# Fitting a nanobody to an MPN domain

The binder covers a surface made of helices, a strand with exposed backbone and a loop near the C-terminus. The target is an MPN domain-containing protein from Acidobacteriota, and the binder is a 124-residue nanobody with three binding loops, CDR1, CDR2 and CDR3.

Target sequence: MAADRRLIITGDVEHAIRAHGQETYPHECCGALVGKGDIVTTVVALPNTTEEGPRRRFLVRPSDYRQAERRATEMGGELLGFYHSHPDHPSRPSQYDLDHAWPTFAYIIVSVMNGAAADMTVWYLKNDRSSFEEGSLDHGENSHSDSAQTVHRQAGRG

Starting binder: QVQLVESGGGLVQAGGSLRLSCAASGFTLSVFSMAWFRRAPGKEREFVAAIEPGYGSTFYTDSVKGRFTISRDHAKNTVSLQMNSLRPEDTAVYYCAALSMTDTSDEPSMYDYWGQGTRVTVSA

All structures and outcomes here are computed predictions, judged at the interface rather than measured. Numbering is sequential along each chain and follows no antibody scheme. Each mutant is made from, and compared with, the best design so far, called the baseline. Edits always refer to the binder.

## CDR1 and CDR2 against the helices

Problem: What does S30T, an added methyl group in CDR1, do?

Solution: It is expected to hurt. Binder S30 rests against target A19 and E23, hydrogen bonding to E23 through both backbone and side chain. Threonine keeps the hydroxyl, yet the mutant cannot be placed reliably on the target. Its branch may crowd this polar contact.

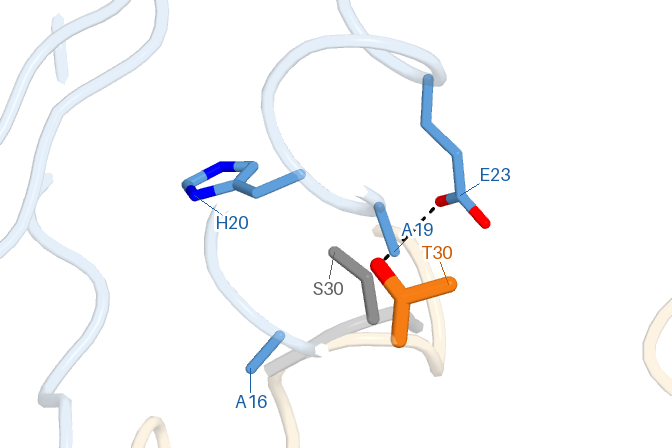
S30T is shown with the old side chain gray, the new one orange, and target A16, A19, H20 and E23 blue. These views use one predicted model apiece and draw its polar contacts as dashes; some don't hold up in repeat predictions, and the text doesn't count them.

Problem: How does S30K fare together with Y55F in CDR2?

Solution: The pair is far inferior by the score, and its binding position is uncertain. Lysine could complement target E23 in charge, but it is much longer than the serine that bonds there. Phenylalanine removes the hydroxyl from a ring lying against target G11, D12, H15 and H144. This mutant alone cannot divide the blame.

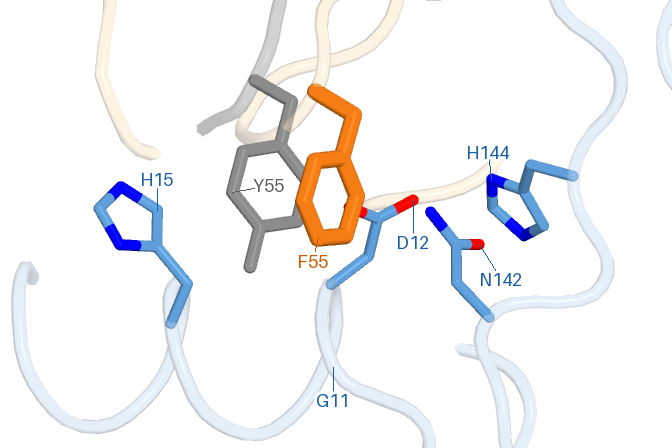
Y55F is shown beside target G11, D12, H15 and H144.

Problem: What if Y55F comes with T28A in CDR1 instead?

Solution: This mutant is superior by the score, and both edits enter the baseline. Alanine touches target E23 as threonine does, while binder F55 keeps target G11, D12 and H144 but loses H15. These contacts do not explain the gain, and neither edit can take sole credit. Since phenylalanine is tolerated here, lysine seems the likelier trouble in the previous mutant.

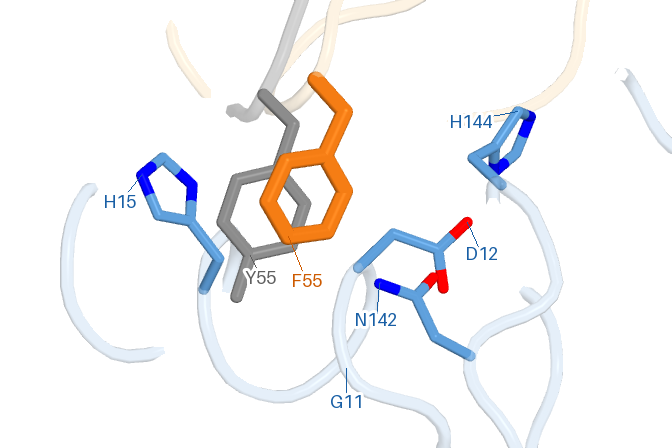
Y55F appears with target G11, D12, H15, N142 and H144.

## CDR3 along the strand and its surroundings

Problem: What follows from T58A in CDR2 with S100T in CDR3?

Solution: Together they are expected to hurt greatly. Binder T58 has no consistent target partner, whereas S100 forms a backbone-to-backbone hydrogen bond with target A45. No dependable complex emerges for the mutant. A branched side chain might disturb that close pairing, although the edits are not separated.

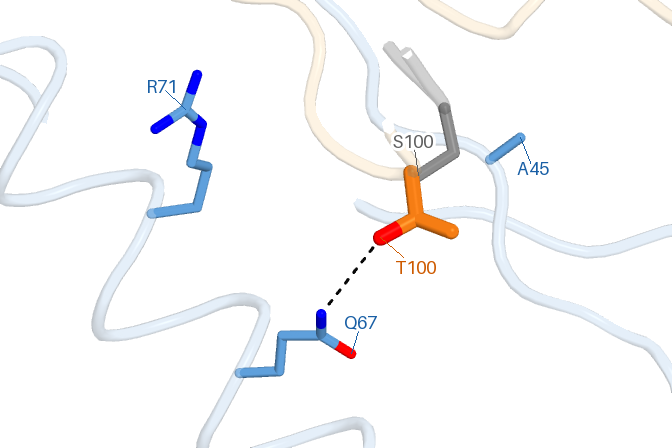
S100T is shown near target A45, Q67 and R71.

Problem: Does shortening a CDR3 acid with E107D matter?

Solution: The mutant is about level by the score, so the baseline keeps E107. The side chain trades contact with target R157 for Q154. Elsewhere, binder F59 meets target Q149, and binder D103 and T104 gain hydrogen bonds to target H152. Extra contacts with this loop do not automatically improve a design.

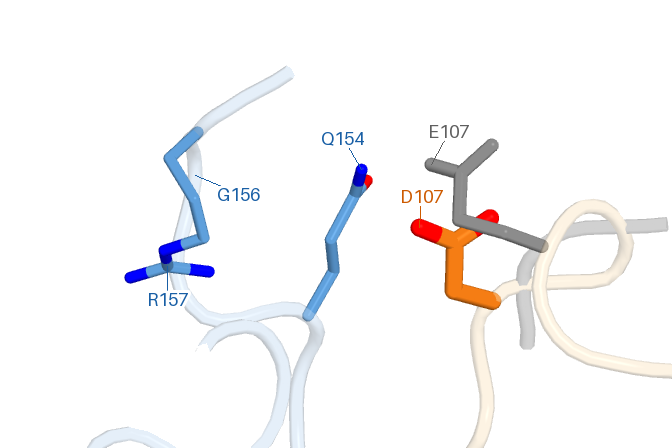
E107D appears with target Q154, G156 and R157.

Problem: How do S100L and M110D, both in CDR3, perform?

Solution: They are far inferior by the score and leave the binder's placement unresolved. Leucine adds bulk where the backbone pairs with target A45. Binder M110 lies against target E74 and bonds through its backbone to target R71, so aspartate would bring one acid near another. Either change could be costly.

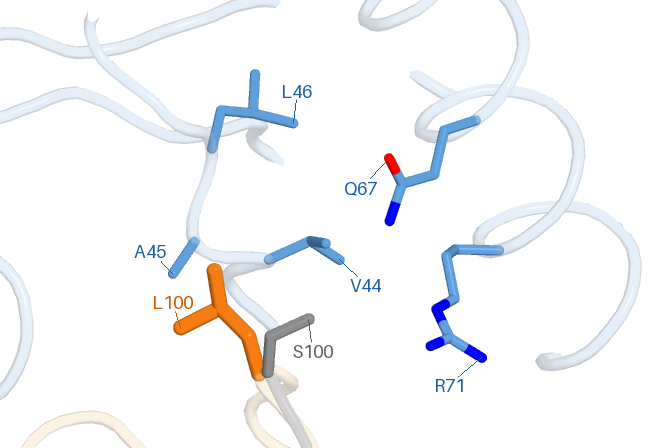
S100L is overlaid on the baseline pose near target V44, A45, Q67 and R71.

Problem: What about a positive charge, through M110R alone?

Solution: It is expected to hurt. Arginine could in principle pair with target E74, but target R71 is also close, and the predicted arrangement is too uncertain to show any new contact. Uncharged methionine may suit a site bordered by both charges.

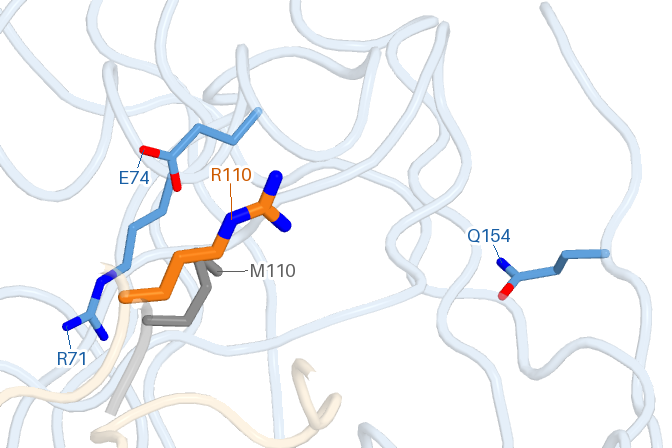
M110R is shown with target R71, E74 and Q154.

Problem: What does S100V do on its own?

Solution: Valine is far inferior by the score, with no trustworthy fit to the target. The original bond to target A45 uses only backbone atoms, yet the side chain evidently matters. All the replacements tried here are larger than serine, which suggests that room beside the strand is limited.

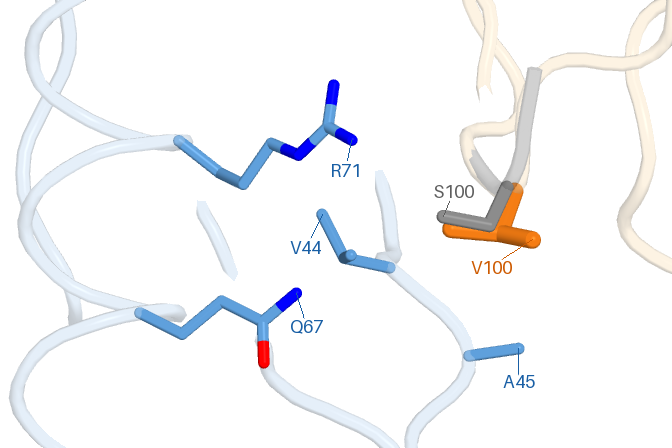
S100V appears beside target V44, A45, Q67 and R71.

## The rim and centre of the interface

Problem: How does S57Y, a large ring in CDR2, fare?

Solution: It is expected to hurt badly. Binder S57 only grazes target H144, and with tyrosine the binder has no well-defined position. The ring may not fit beside the target loop, since light contact need not mean spare room.

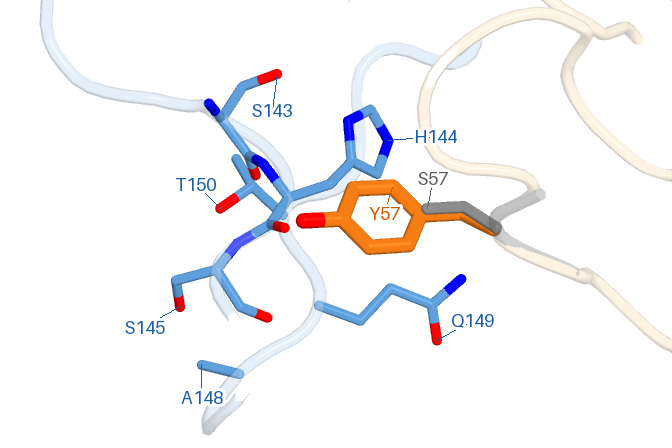
S57Y is laid onto the baseline pose near target H144, A148, Q149 and T150.

Problem: What happens when M101I accompanies E107D in CDR3?

Solution: This mutant is far inferior by the score, and its contacts cannot be assigned reliably. E107D alone is neutral, which points to M101I. In the baseline, methionine lies across target T42, V44 and M75. Its flexible chain probably follows that largely nonpolar patch better than the shorter, branched isoleucine can.

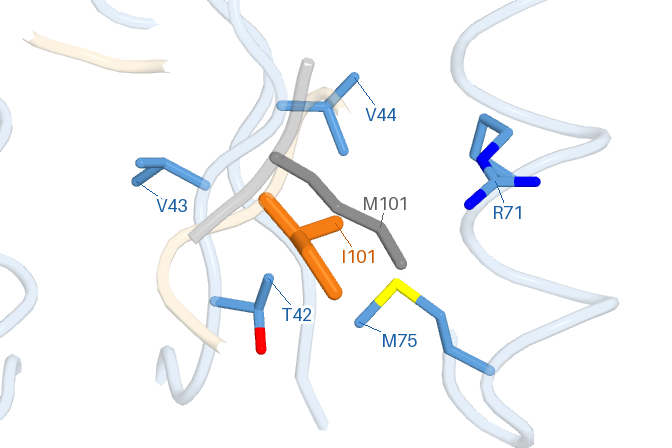
M101I is shown among target T42, V44, R71 and M75.

Problem: What is the effect of V31S in CDR1?

Solution: The edit is expected to hurt severely. Binder V31 nestles among target A16, H20 and A45, between a helix and the strand. Smaller, polar serine probably gives up that hydrophobic packing, though the mutant's placement is too doubtful to confirm it.

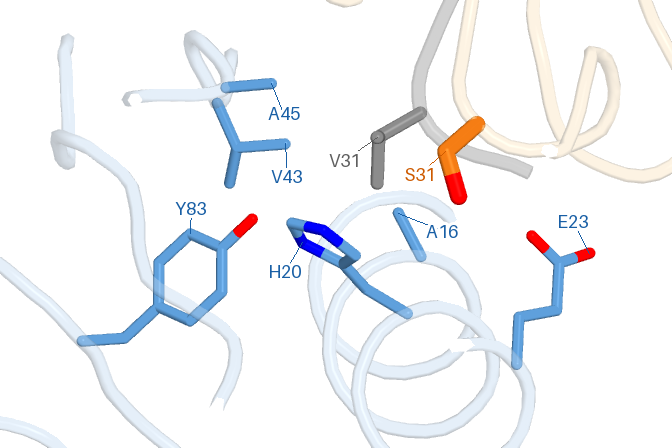
V31S is overlaid on the baseline pose with target A16, H20, A45 and Y83.

Problem: How does the design respond to D106G in CDR3?

Solution: It becomes far inferior by the score and lacks a settled binding geometry. Binder D106 forms a salt bridge with target R153 in this baseline. Glycine removes the charge and allows the backbone more freedom, and either effect might unsettle CDR3.

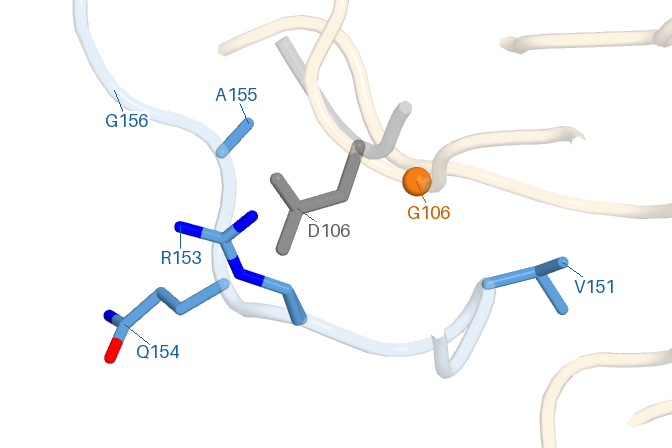
D106G appears near target V151, R153 and Q154.

Problem: What comes of restoring tyrosine with F55Y while making D103V in CDR3?

Solution: The combination is expected to help, and both edits are carried forward. Binder D103 touches target T42 and M75 and hydrogen bonds to T42. Valine loses that bond but keeps both neighbours, and a nonpolar group plausibly suits the methionine. The ring at binder position 55 retains target D12 and H144 while losing G11. The whole binder also shifts, and the gain cannot be assigned to one edit.

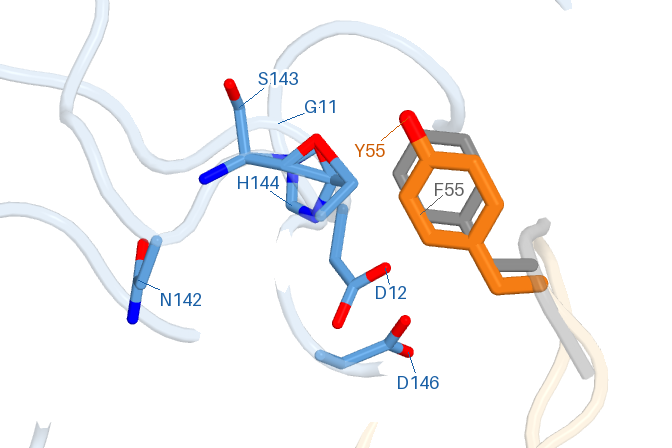
F55Y is shown with target G11, D12, H144 and D146.

Problem: How do Y55T and M110D fare together?

Solution: By the score they are far inferior, and no credible bound arrangement results. Threonine removes the ring that covers target D12 and H144, while aspartate replaces the methionine beside target E74. Lost packing and charge repulsion are both plausible causes, but neither edit is tested alone.

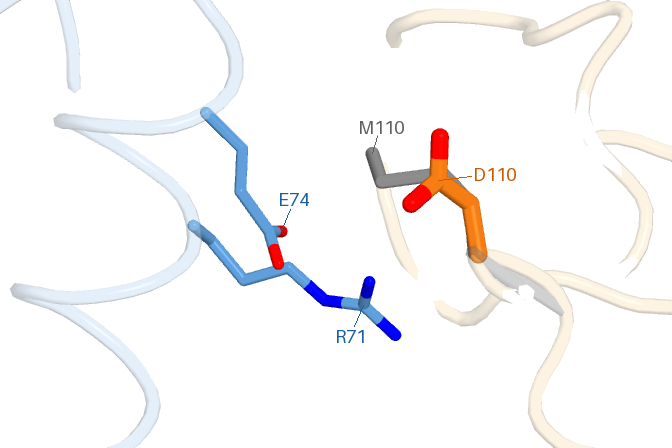
M110D is laid onto the baseline pose beside target R71 and E74.

## The flanks of the binding loops

Problem: What do A28H in CDR1 and G54Y in CDR2 do?

Solution: They are expected to hurt greatly. Binder A28 leans on target E23, and G54 just brushes target H15. With rings at both positions, where the binder sits becomes unclear. Crowding could be responsible, as could the loss of a backbone shape that glycine allows.

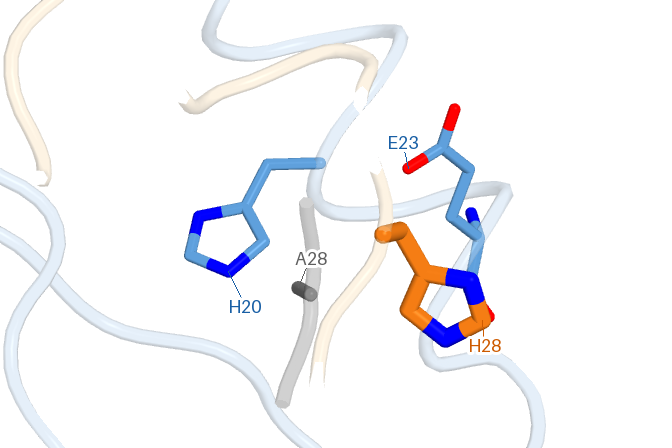
A28H appears next to target H20 and E23.

Problem: How does L29F in CDR1 compare with the baseline?

Solution: It is superior by the score and becomes the baseline. Both leucine and phenylalanine hydrogen bond to target E23 through the backbone, and binder A28 loses its contact with that glutamate. No new target contact explains the gain. The ring may instead support the shape of CDR1 from within the binder.

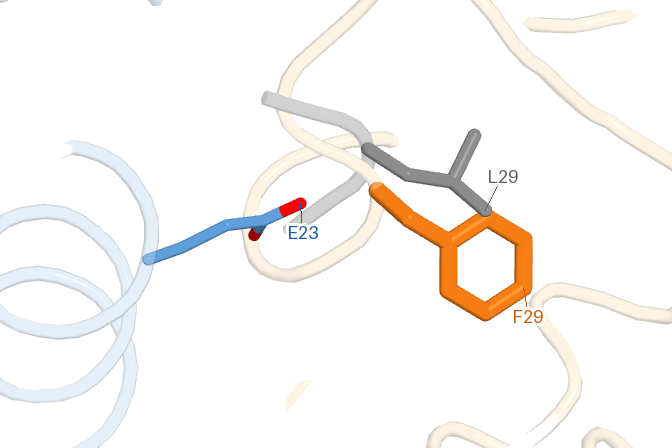
L29F is shown with target E23.

Problem: What results from V103L and T104L in CDR3?

Solution: The pair is expected to hurt and is not kept. Binder position 103 leaves target T42 and M75 for H152, and position 104, previously without a regular partner, pairs its backbone with H152. Binder S30 and T58 gain hydrogen bonds to target A19 and Q149, respectively, and binder F59 meets target V151. These additions may not make up for leaving the nonpolar patch.

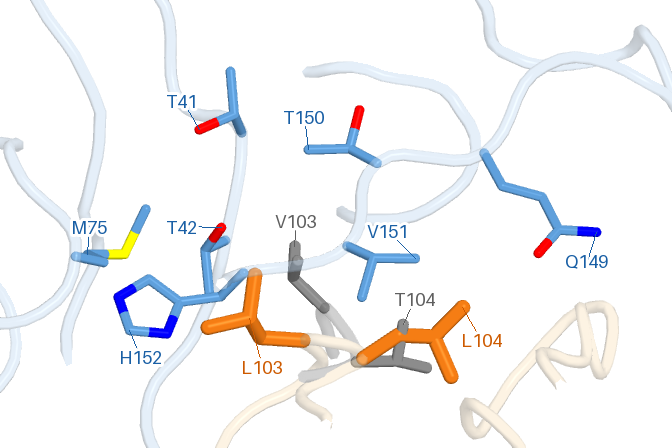
V103L and T104L appear with target T42, M75, V151 and H152.

Problem: What does F27N do in CDR1?

Solution: It is inferior by the score, so F27 stays. Either side chain makes only glancing contact with target E23, and binder A28 even gains a backbone hydrogen bond to it. The contacts leave the loss unexplained, though phenylalanine may help to hold the loop against the nanobody's core.

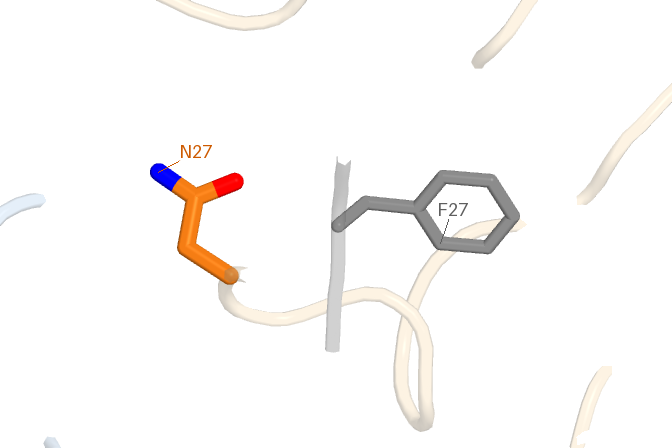
F27N is shown with no target residue close enough to draw.

## The whole interface

The best design overall carries T28A, L29F and D103V, with tyrosine back at position 55. It is far superior to the start by the score, and its interface is predicted with moderate confidence.

Final binder: QVQLVESGGGLVQAGGSLRLSCAASGFAFSVFSMAWFRRAPGKEREFVAAIEPGYGSTFYTDSVKGRFTISRDHAKNTVSLQMNSLRPEDTAVYYCAALSMTVTSDEPSMYDYWGQGTRVTVSA

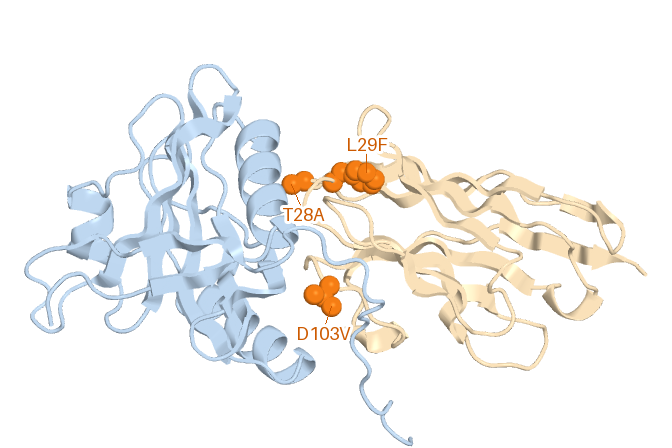
The whole final complex shows the target in pale blue, the binder in pale orange and the side chains that differ from the start as orange spheres.

The predictions favor a CDR3 that pairs with the target strand, backbone to backbone, through binder S100 with target A45 and binder T102 with target V43. They favor a small side chain at binder position 100 and flexible methionine at 101, against target V44 and M75. Compact, nonpolar V103 fits beside target T42 and M75, although its contribution is not isolated. Nearby, uncharged binder M110 rests on target E74, and binder D112 forms a salt bridge with target R71. Aspartate is favored over glycine at binder position 106, which now hydrogen bonds to target H152.

Against the helices, the favored binder holds target E23 with small, polar S30 and the backbone of F29. It sets hydrophobic V31 against target A16 and H20, keeps phenylalanine at 27, and places an aromatic ring at 55 beside target D12 and H144.

The predictions disfavor added bulk at binder positions 30, 57 and 100, isoleucine at 101, serine at 31 and charge at 110. They also give little reason to pursue extra contacts with the target's C-terminal loop at the expense of packing beside the strand.